Side-chain swaps in a minibinder for a pyridoxamine 5'-phosphate oxidase family protein

Target sequence: MNRMERRDFVANHRTAVFGTTRRSDGPALSIVYYVSDGDDLLVSTMGERAKAKAVERLGKVSLCVLDEQWPPTYVVVYCDARVEREPEGVVDLMMRIAGVMAGKEMPETVRPLVAEGARKEGRVVLRLTPYATFCTPPRHVHDEGDVNEELTHELGNTLPW

Starting binder sequence: MEKEEVIMVLLLYLNSDDEYPLRLDILEKDGENSKYAVTTTDGETVELNLDEAAKFALSVFKNASTPEELLKEFEILANQ

Folding the sequences together gives this model.
């Protein structure tokens, strides 16, 4: 997958596995919705929960965006990460995620209810700024003559985002 | 505010994070004939029509601020 294809792949999906390092275990993993904001990716979480605390402590997140449609494809995005707490930014993000879930832009009439929910949960924005990526070609090669160049050359390497 | 909009705001908060004990699913989008499901982490499921789902969403927004209060709302729903 080239740079344009990776960026289009991420822009055309709506969920990812969210990964942070842990001291004594393998990485912490969870599933999140995300949206784009320019070159950044935005995620909402509760400010008192593990994702927000990990971002404040580590300043780094990995996302894995996948598509299980055959052939299975994924893109890993390595990001610098920070927490944003401005209430208007949180509500704007939650409105956009609701639109993603609904398949259409949510009307402004729901904004007061969205804002009340965000306030009750202490929601924050996680702003993720991608800097590097990893992706593999589909792993399924049927015979020796069927060589995928991305499979043979890009395995195990990270690329600039 | 329309019933589908209230339900979507509930779906936003239940499904946008894996820290909740409930999940909301849209089984069928068909206007007034739409169907929904609310499922616990233990797999207990209640299927709802549009009116029932909107009523549940409003009750959650009014009465629940914690995971425990969410489960209480589900228990009320499951026992009617």
């Amino acid at each position: 997958m080239n740079r344009m294809e990776r960026r289009d792949f991420v822009a055309n999906h709506r969920t990812a596995v969210f990964g942070t390092t842990r001291r004594s275990d393998g990485p912490a993993l969870s599933i999140v919705y995300y949206v784009s904001d320019g070159d950044d990716l935005l995620v909402s979480t509760m400010g008192e929960r593990a994702k927000a605390k990990a971002v404040e402590r580590l300043g780094k997140v990995s996302l894995c965006v996948l598509d299980e449609q055959w052939p299975p494809t994924y893109v890993v995005v390595y990001c610098d990460a920070r927490v944003e707490r401005e209430p208007e930014g949180v509500v704007d993000l939650m409105m956009r995620i609701a639109g993603v879930m609904a398949g259409k832009e949510m009307p402004e009439t729901v904004r007061p209810l969205v804002a009340e929910g965000a306030r009750k949960e202490g929601r924050v924005v996680l702003r993720l700024t991608p800097y590097a990526t990893f992706c593999t070609p589909p792993r399924h090669v049927h015979d020796e003559g069927d060589v995928n160049e991305e499979l043979t050359h890009e395995l195990g390497n990270t690329l600039p985002w | 505010m329309e019933k589908e909009e209230v339900i979507m705001v509930l779906l936003l908060y239940l499904n946008s994070d894996d820290e909740y004990p409930l999940r909301l699913d849209i089984l069928e989008k068909d206007g007034e004939n739409s169907k929904y499901a609310v499922t616990t982490t233990d797999g207990e499921t209640v299927e709802l029509n549009l009116d029932e789902a909107a009523k549940f969403a409003l009750s959650v927004f009014k009465n629940a601020s914690t995971p425990e209060e969410l489960l209480k709302e589900f228990e009320i729903l499951a026992n009617q």

The target is a bacterial protein of the pyridoxamine 5'-phosphate oxidase family, and the binder is an 80-residue minibinder. All structures and binding effects described here are computed, not measured.

The site has two parts. Target helices present a largely nonpolar surface, including M94, I97, A98, M101, V110, L113 and V114, along which the binder's first helix lies. Beside it are the target strand I31 to Y33 and a polar patch containing T45, R49, K51 and R123, which face the loop after that helix. The binder's second helix reaches target L113 and K120. Every swap is made in the working design, the best binder at that point.

1. Swapping E to F at position 5 and F to Y at position 61 is, as modelled, of little consequence for binding. Binder E5 rests against target P107 and V110, whereas F5 meets K104, M106 and P107, and binder E4 gains a salt bridge to target K104. Binder Y61 stays on target L113 but loses the backbone hydrogen bond to K120. Gains and losses may cancel, and neither swap is kept.

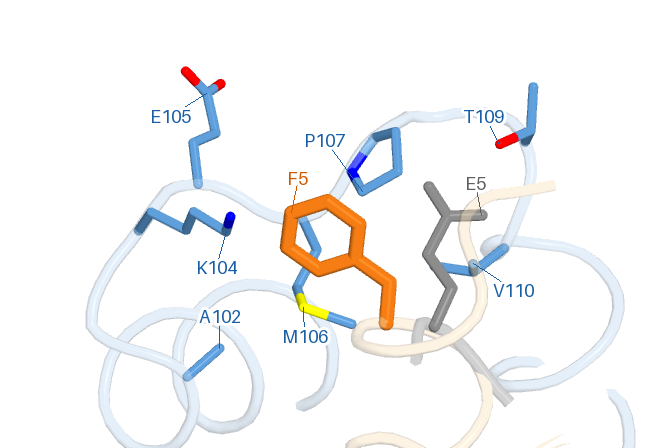
E to F at position 5, with the old side chain gray, the new one orange, and target residues including K104, M106 and P107 blue. Each close-up shows one of several predicted models, with close polar atoms joined by dashes; a bond that most other predictions lack is treated as absent in the text.

2. In the variant with Y to V at position 13, the binder's predicted hold on the target is far weaker. Binder Y13 lies among target M94, V114, G117, A118 and E121 and hydrogen bonds to the backbone of V114 and A118. With valine, no reliable bound arrangement emerges, probably because a short, branched side chain cannot fill the space the ring occupies. The working design is unchanged.

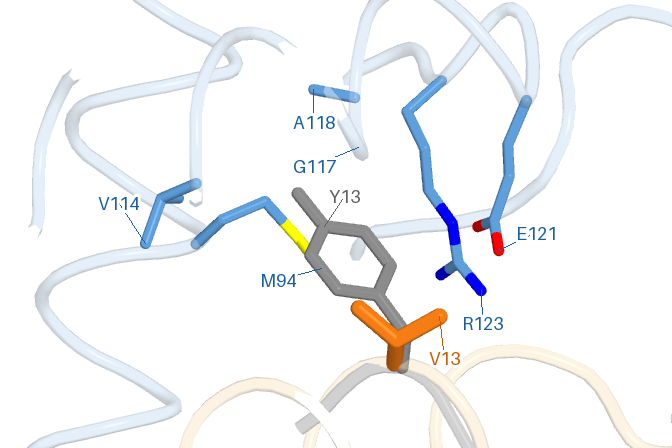
Y to V at position 13, laid onto the earlier pose, with target M94, V114, A118 and E121.

3. The swap is S to K at position 16, and the computed effect is a looser hold. Binder S16 only grazes its target neighbors, among them Y33, I97, M101 and R123. The variant cannot be placed with confidence, so the cause is uncertain, but a long cation may be crowded here and repelled by target R123. Serine stays.

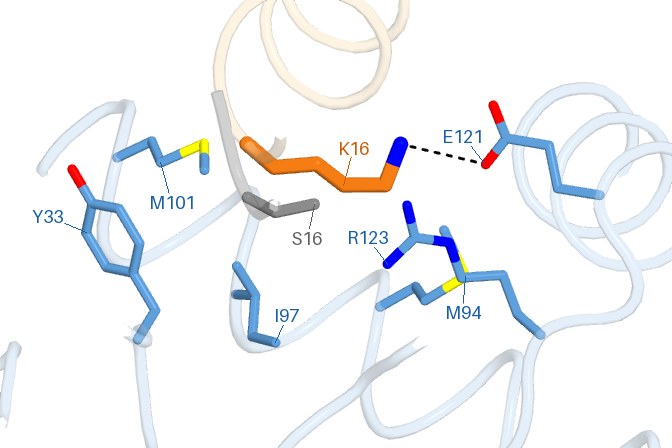
S to K at position 16, with target Y33, I97, M101 and R123.

4. Should the binder carry E to V at position 19, its affinity is expected to hold about steady. Binder E19 lies against target R49 in a salt bridge, while V19 finds no lasting partner. Binder D17 also loses its bonds to target T45 and K51. These polar links seem to add little at this stage, perhaps because water competes for them. The swap is not adopted.

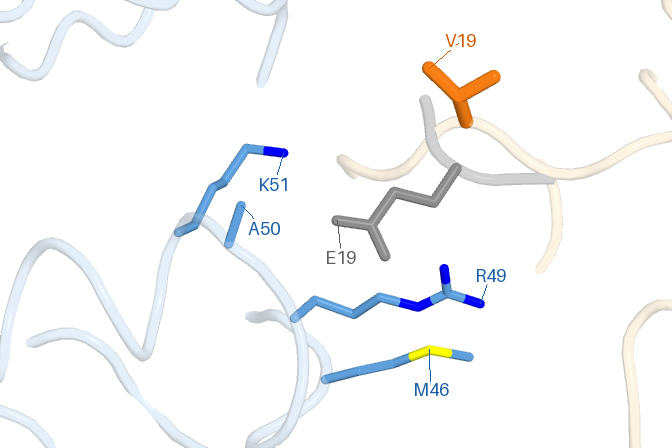
E to V at position 19, with target M46, R49, A50 and K51.

5. The variant with L to K at position 11 and Y to F at position 13 is predicted to bind more strongly than the working design. Binder K11 lies on target M101, as leucine does. Binder F13 keeps the tyrosine's packing without its hydrogen bonds, and binder D17 loses its links to target T45 and K51. The ring thus appears to matter more than the hydroxyl, although neither swap can be credited alone. Both enter the working design.

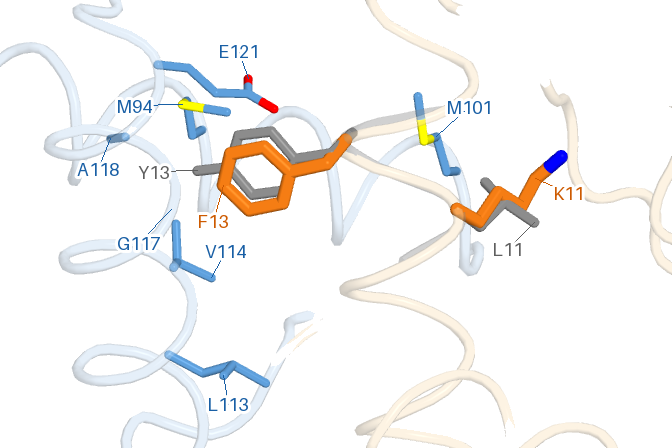
Y to F at position 13 and L to K at position 11, with target M94, M101, V114 and A118.

6. Predicted affinity for the variant with D to M at position 17 goes down. Binder D17 here only brushes target M46, K51 and R123, while M17 settles against I31, V32 and Y33. The added packing does not explain the loss, though removing a negative charge near a basic patch may contribute. Aspartate is retained.

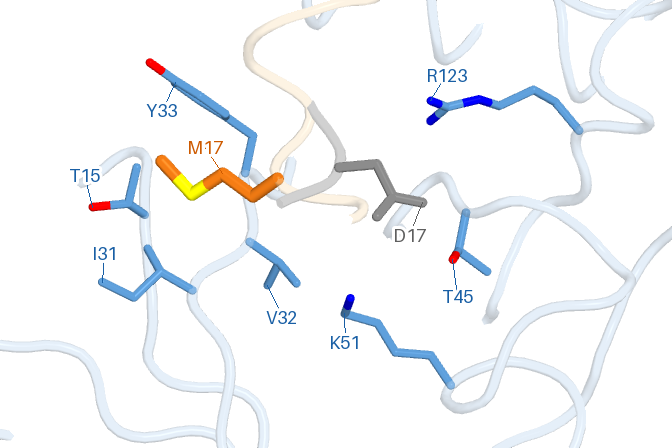
D to M at position 17, with target I31, V32, Y33 and K51.

7. Swapping F to I at position 13 and S to Q at position 65 is, by prediction, a large loss for binding. Binder F13 fills the space beside target M94, V114 and A118, whereas binder S65 hardly reaches target K120. The variant has no dependable pose. The parallel with valine in trial 2 points to the missing ring, though the swaps are not separated. Both are dropped.

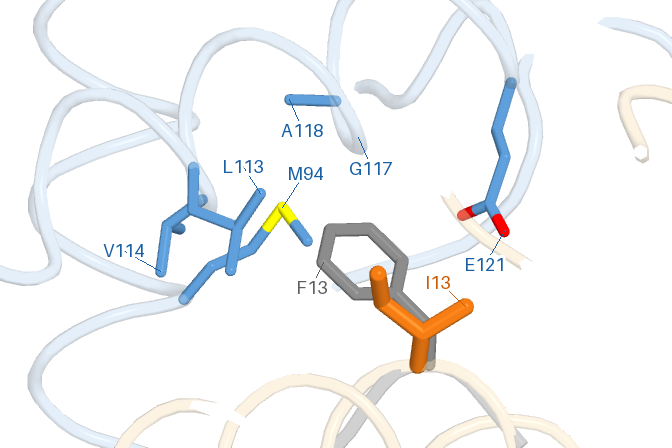
F to I at position 13, with target M94, V114, G117 and A118.

8. With L to V at position 12, D to Y at position 17 and S to Y at position 65, the modelled hold is weaker. Binder V12 keeps target M94, I97 and A98 and trades V114 for M101. Where the old residues make only glancing contact, binder Y17 meets target I31 and Y33, and binder Y65 meets target K120. New polar links also form to target R123 and K120, so the contacts offer no clear cause. None of the swaps is kept.

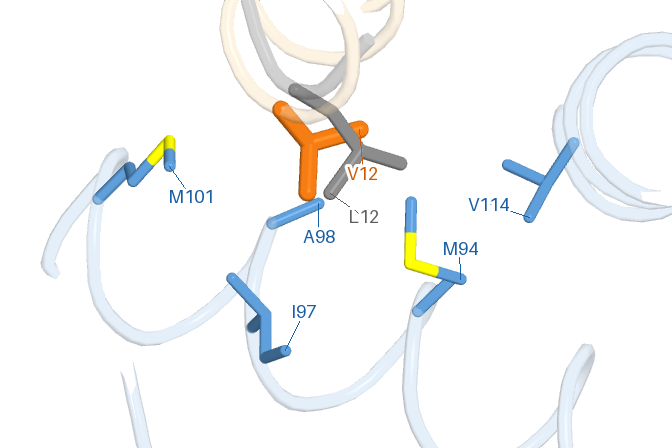
L to V at position 12, with target M94, I97, A98, M101 and V114.

9. The swap is E to D at position 5, and the predicted effect is a tighter hold. Binder E5 lies on target P107 and V110, while D5 lies on M106 and P107 and forms a salt bridge with K104. Being one methylene shorter seems to place the carboxylate better. Geometry probably matters, since the bridge from binder E4 in trial 1 comes with no net gain. D5 joins the working design.

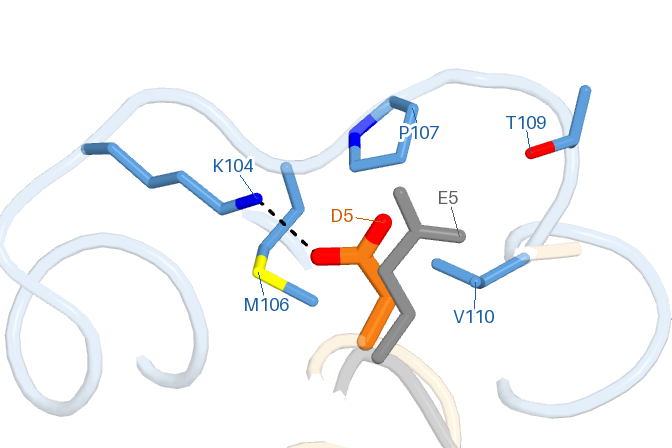
E to D at position 5, with target K104, M106, P107 and V110.

10. Should the binder carry L to R at position 12, its affinity is expected to fall steeply. Binder L12 is surrounded by target M94, I97, A98, M101 and V114, and the arginine variant yields no convincing complex. Burying a large, charged group among nonpolar side chains is the likely penalty. The swap is discarded.

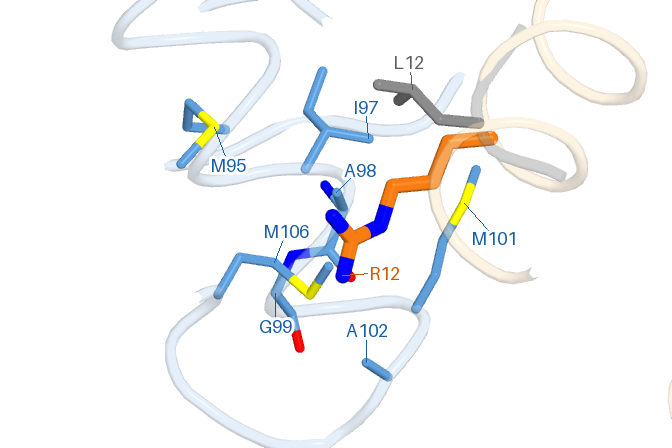
L to R at position 12, laid onto the earlier pose, with target I97, A98, M101 and A102.

11. The variant with M to E at position 8 and D to Q at position 18 is predicted to bind on par with the working design. Binder E8 retains target A102 and M106 but leaves M101, whose backbone now accepts a hydrogen bond from binder K11. Binder Q18 gives up the salt bridge to target K51 and skims I31. Neither old side chain looks essential, and the working design stands.

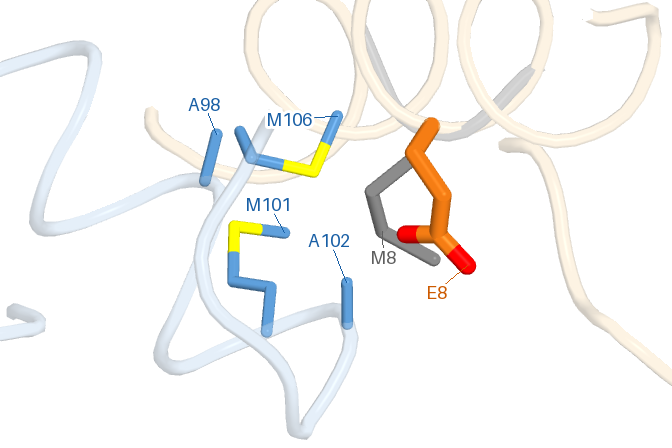
M to E at position 8, with target A98, M101, A102 and M106.

12. Predicted affinity for the variant with M to G at position 8, S to V at position 16 and D to A at position 17 declines. Binder G8 loses the packing on target M101, A102 and M106. Binder V16 cannot make serine's hydrogen bond to target R123, and binder A17 scarcely reaches target M46, where aspartate rests. Glycine also tends to destabilize helices. Any of these could contribute, and all three swaps are set aside.

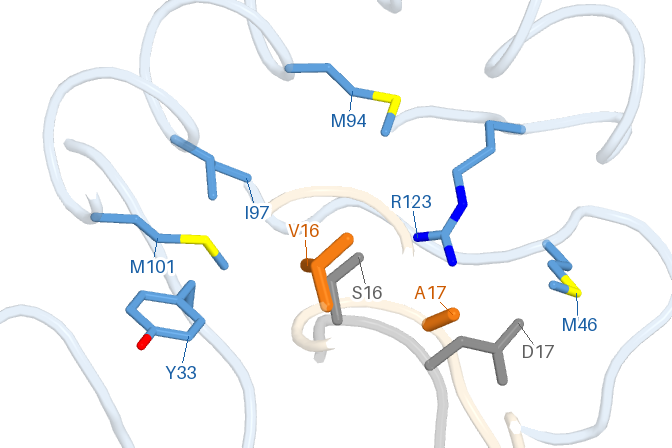
S to V at position 16 and D to A at position 17, with target M46, I97, M101 and R123.

13. Swapping V to F at position 9, D to Y at position 18 and F to Y at position 61 is, as computed, a heavy loss for binding. Beforehand, binder V9 fits against target V110, L113 and V114, binder D18 pairs with target K51, and binder F61 touches target L113. Afterward the pose is unresolved. Earlier trials tolerate binder Y61 and the loss of D18, so crowding at position 9 is plausible, though bulk at 18 cannot be excluded. Nothing is carried forward.

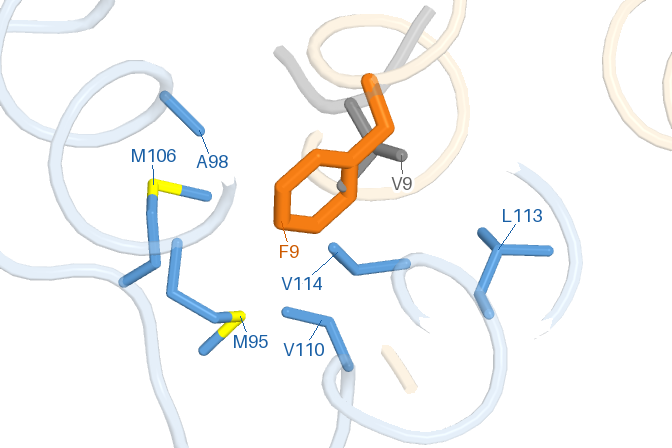
V to F at position 9, with target M106, V110, L113 and V114.

14. In the variant with D to G at position 18 and Y to S at position 20, the predicted hold is much stronger. The old side chains' links to target K51 and E121 disappear, as does the salt bridge from binder E19 to target R49, which binder S20 merely brushes. Instead, binder G18 and S16 bond backbone to backbone with target I31 and Y33, respectively, and binder F13 gains packing and a backbone hydrogen bond with target R123. Glycine's flexibility, reduced bulk at position 20, or both may let the loop settle along the strand. Both swaps enter the working design.

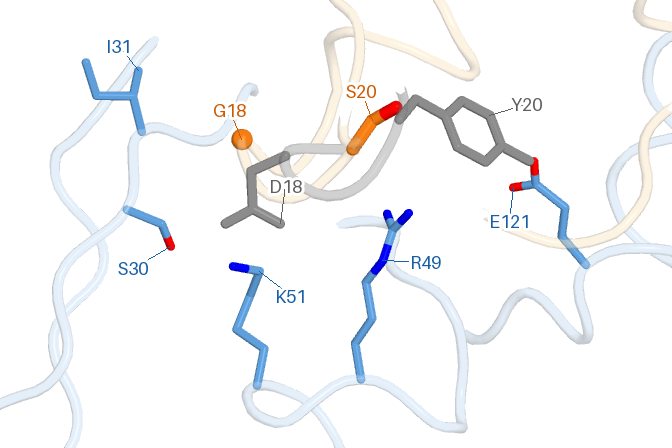
Y to S at position 20 and D to G at position 18, with target I31, R49, K51 and E121.

15. The swaps are M to I at position 1 and D to L at position 17, and the modelled effect is a far looser hold. Binder D17 now hydrogen bonds to target T45, forms a salt bridge with R49 and bonds through its backbone to K51. Leucine exchanges all this for contact with target I31, while binder residue 1 moves from target V110 to T109. The pose shifts, parting binder K11 from target M101 and binder F13 from target R123. Loss of the aspartate's network is the likelier cause, and neither swap is kept.

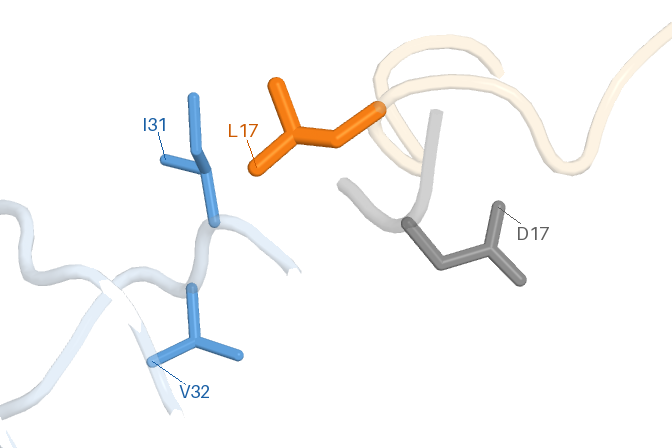
D to L at position 17, with the old binder laid onto the new pose, beside target I31 and V32.

16. Should the binder carry N to Q at position 15, its computed affinity stays about the same. Both amides sit at the fringe of target Y33 and M101, so the extra methylene apparently finds nothing useful to touch. Asparagine remains.

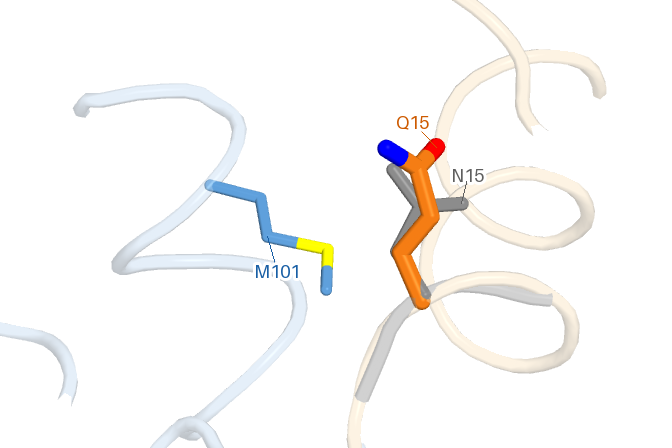
N to Q at position 15, with target M101.

17. The variant with L to A at position 12, K to R at position 35 and F to L at position 61 is expected to bind more strongly than the working design. Binder A12 keeps target I97 and A98 but releases M94 and V114. Binder L61 preserves the contacts with target L113 and K120, and neither residue at position 35 steadily engages the target. Elsewhere, binder V6, S16 and K62 gain contact with target L113, I97 and K120, respectively, while binder M8 leaves target M101. Smaller side chains may let the helices seat differently, but no swap is isolated. All three are kept.

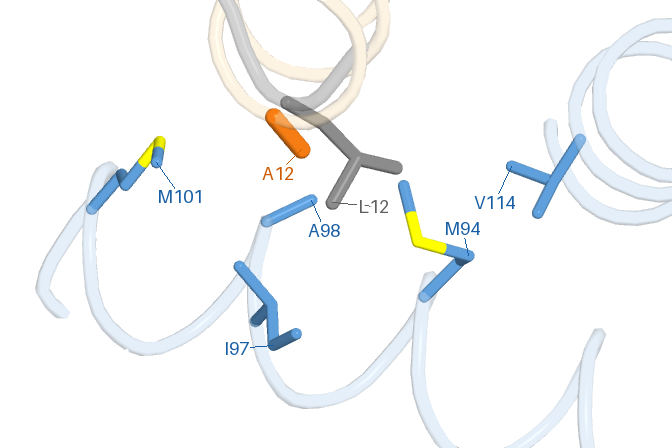
L to A at position 12, with target M94, I97, A98, M101 and V114.

The design from trial 17 is the best overall. It carries D5, K11, A12, F13, G18, S20, R35 and L61, has a confidently modelled interface, and is predicted to bind far better than the starting design.

Final binder sequence: MEKEDVIMVLKAFLNSDGESPLRLDILEKDGENSRYAVTTTDGETVELNLDEAAKFALSVLKNASTPEELLKEFEILANQ

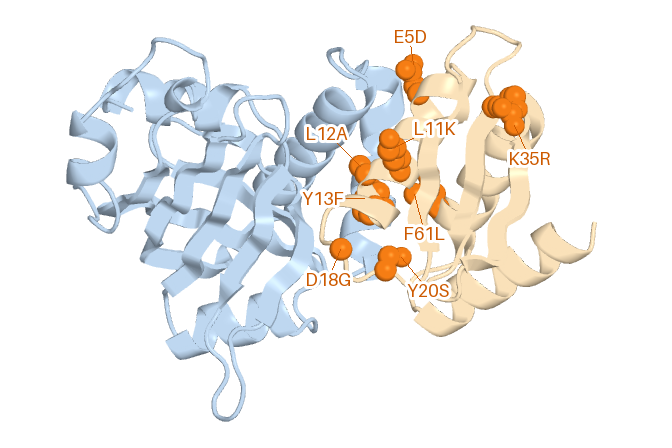
The final complex, with the target pale blue, the binder pale orange, and side chains that differ from the start as orange spheres.

The predictions favor a first helix that fits the target's nonpolar surface without overfilling it. It carries an aromatic ring at binder position 13, valine at 9, and a nonpolar residue at 12, where alanine suffices alongside its companion swaps. Aspartate at 5 pairs with target K104, and leucine at 61 in the second helix covers target L113. Toward the loop, the favored pattern is serine at 16, aspartate at 17 facing target T45, R49 and K51, and glycine at 18 together with serine at 20, with the backbone bonded to target I31 and Y33.

The predictions disfavor branched aliphatic residues at binder position 13, arginine at 12, lysine at 16 and hydrophobic replacements at 17, and less certainly added bulk at 9. Positions 15 and 19 appear more forgiving. Extra contact alone is a poor guide on this target, where the best modelled binder combines a well-seated ring with compact side chains and paired backbones.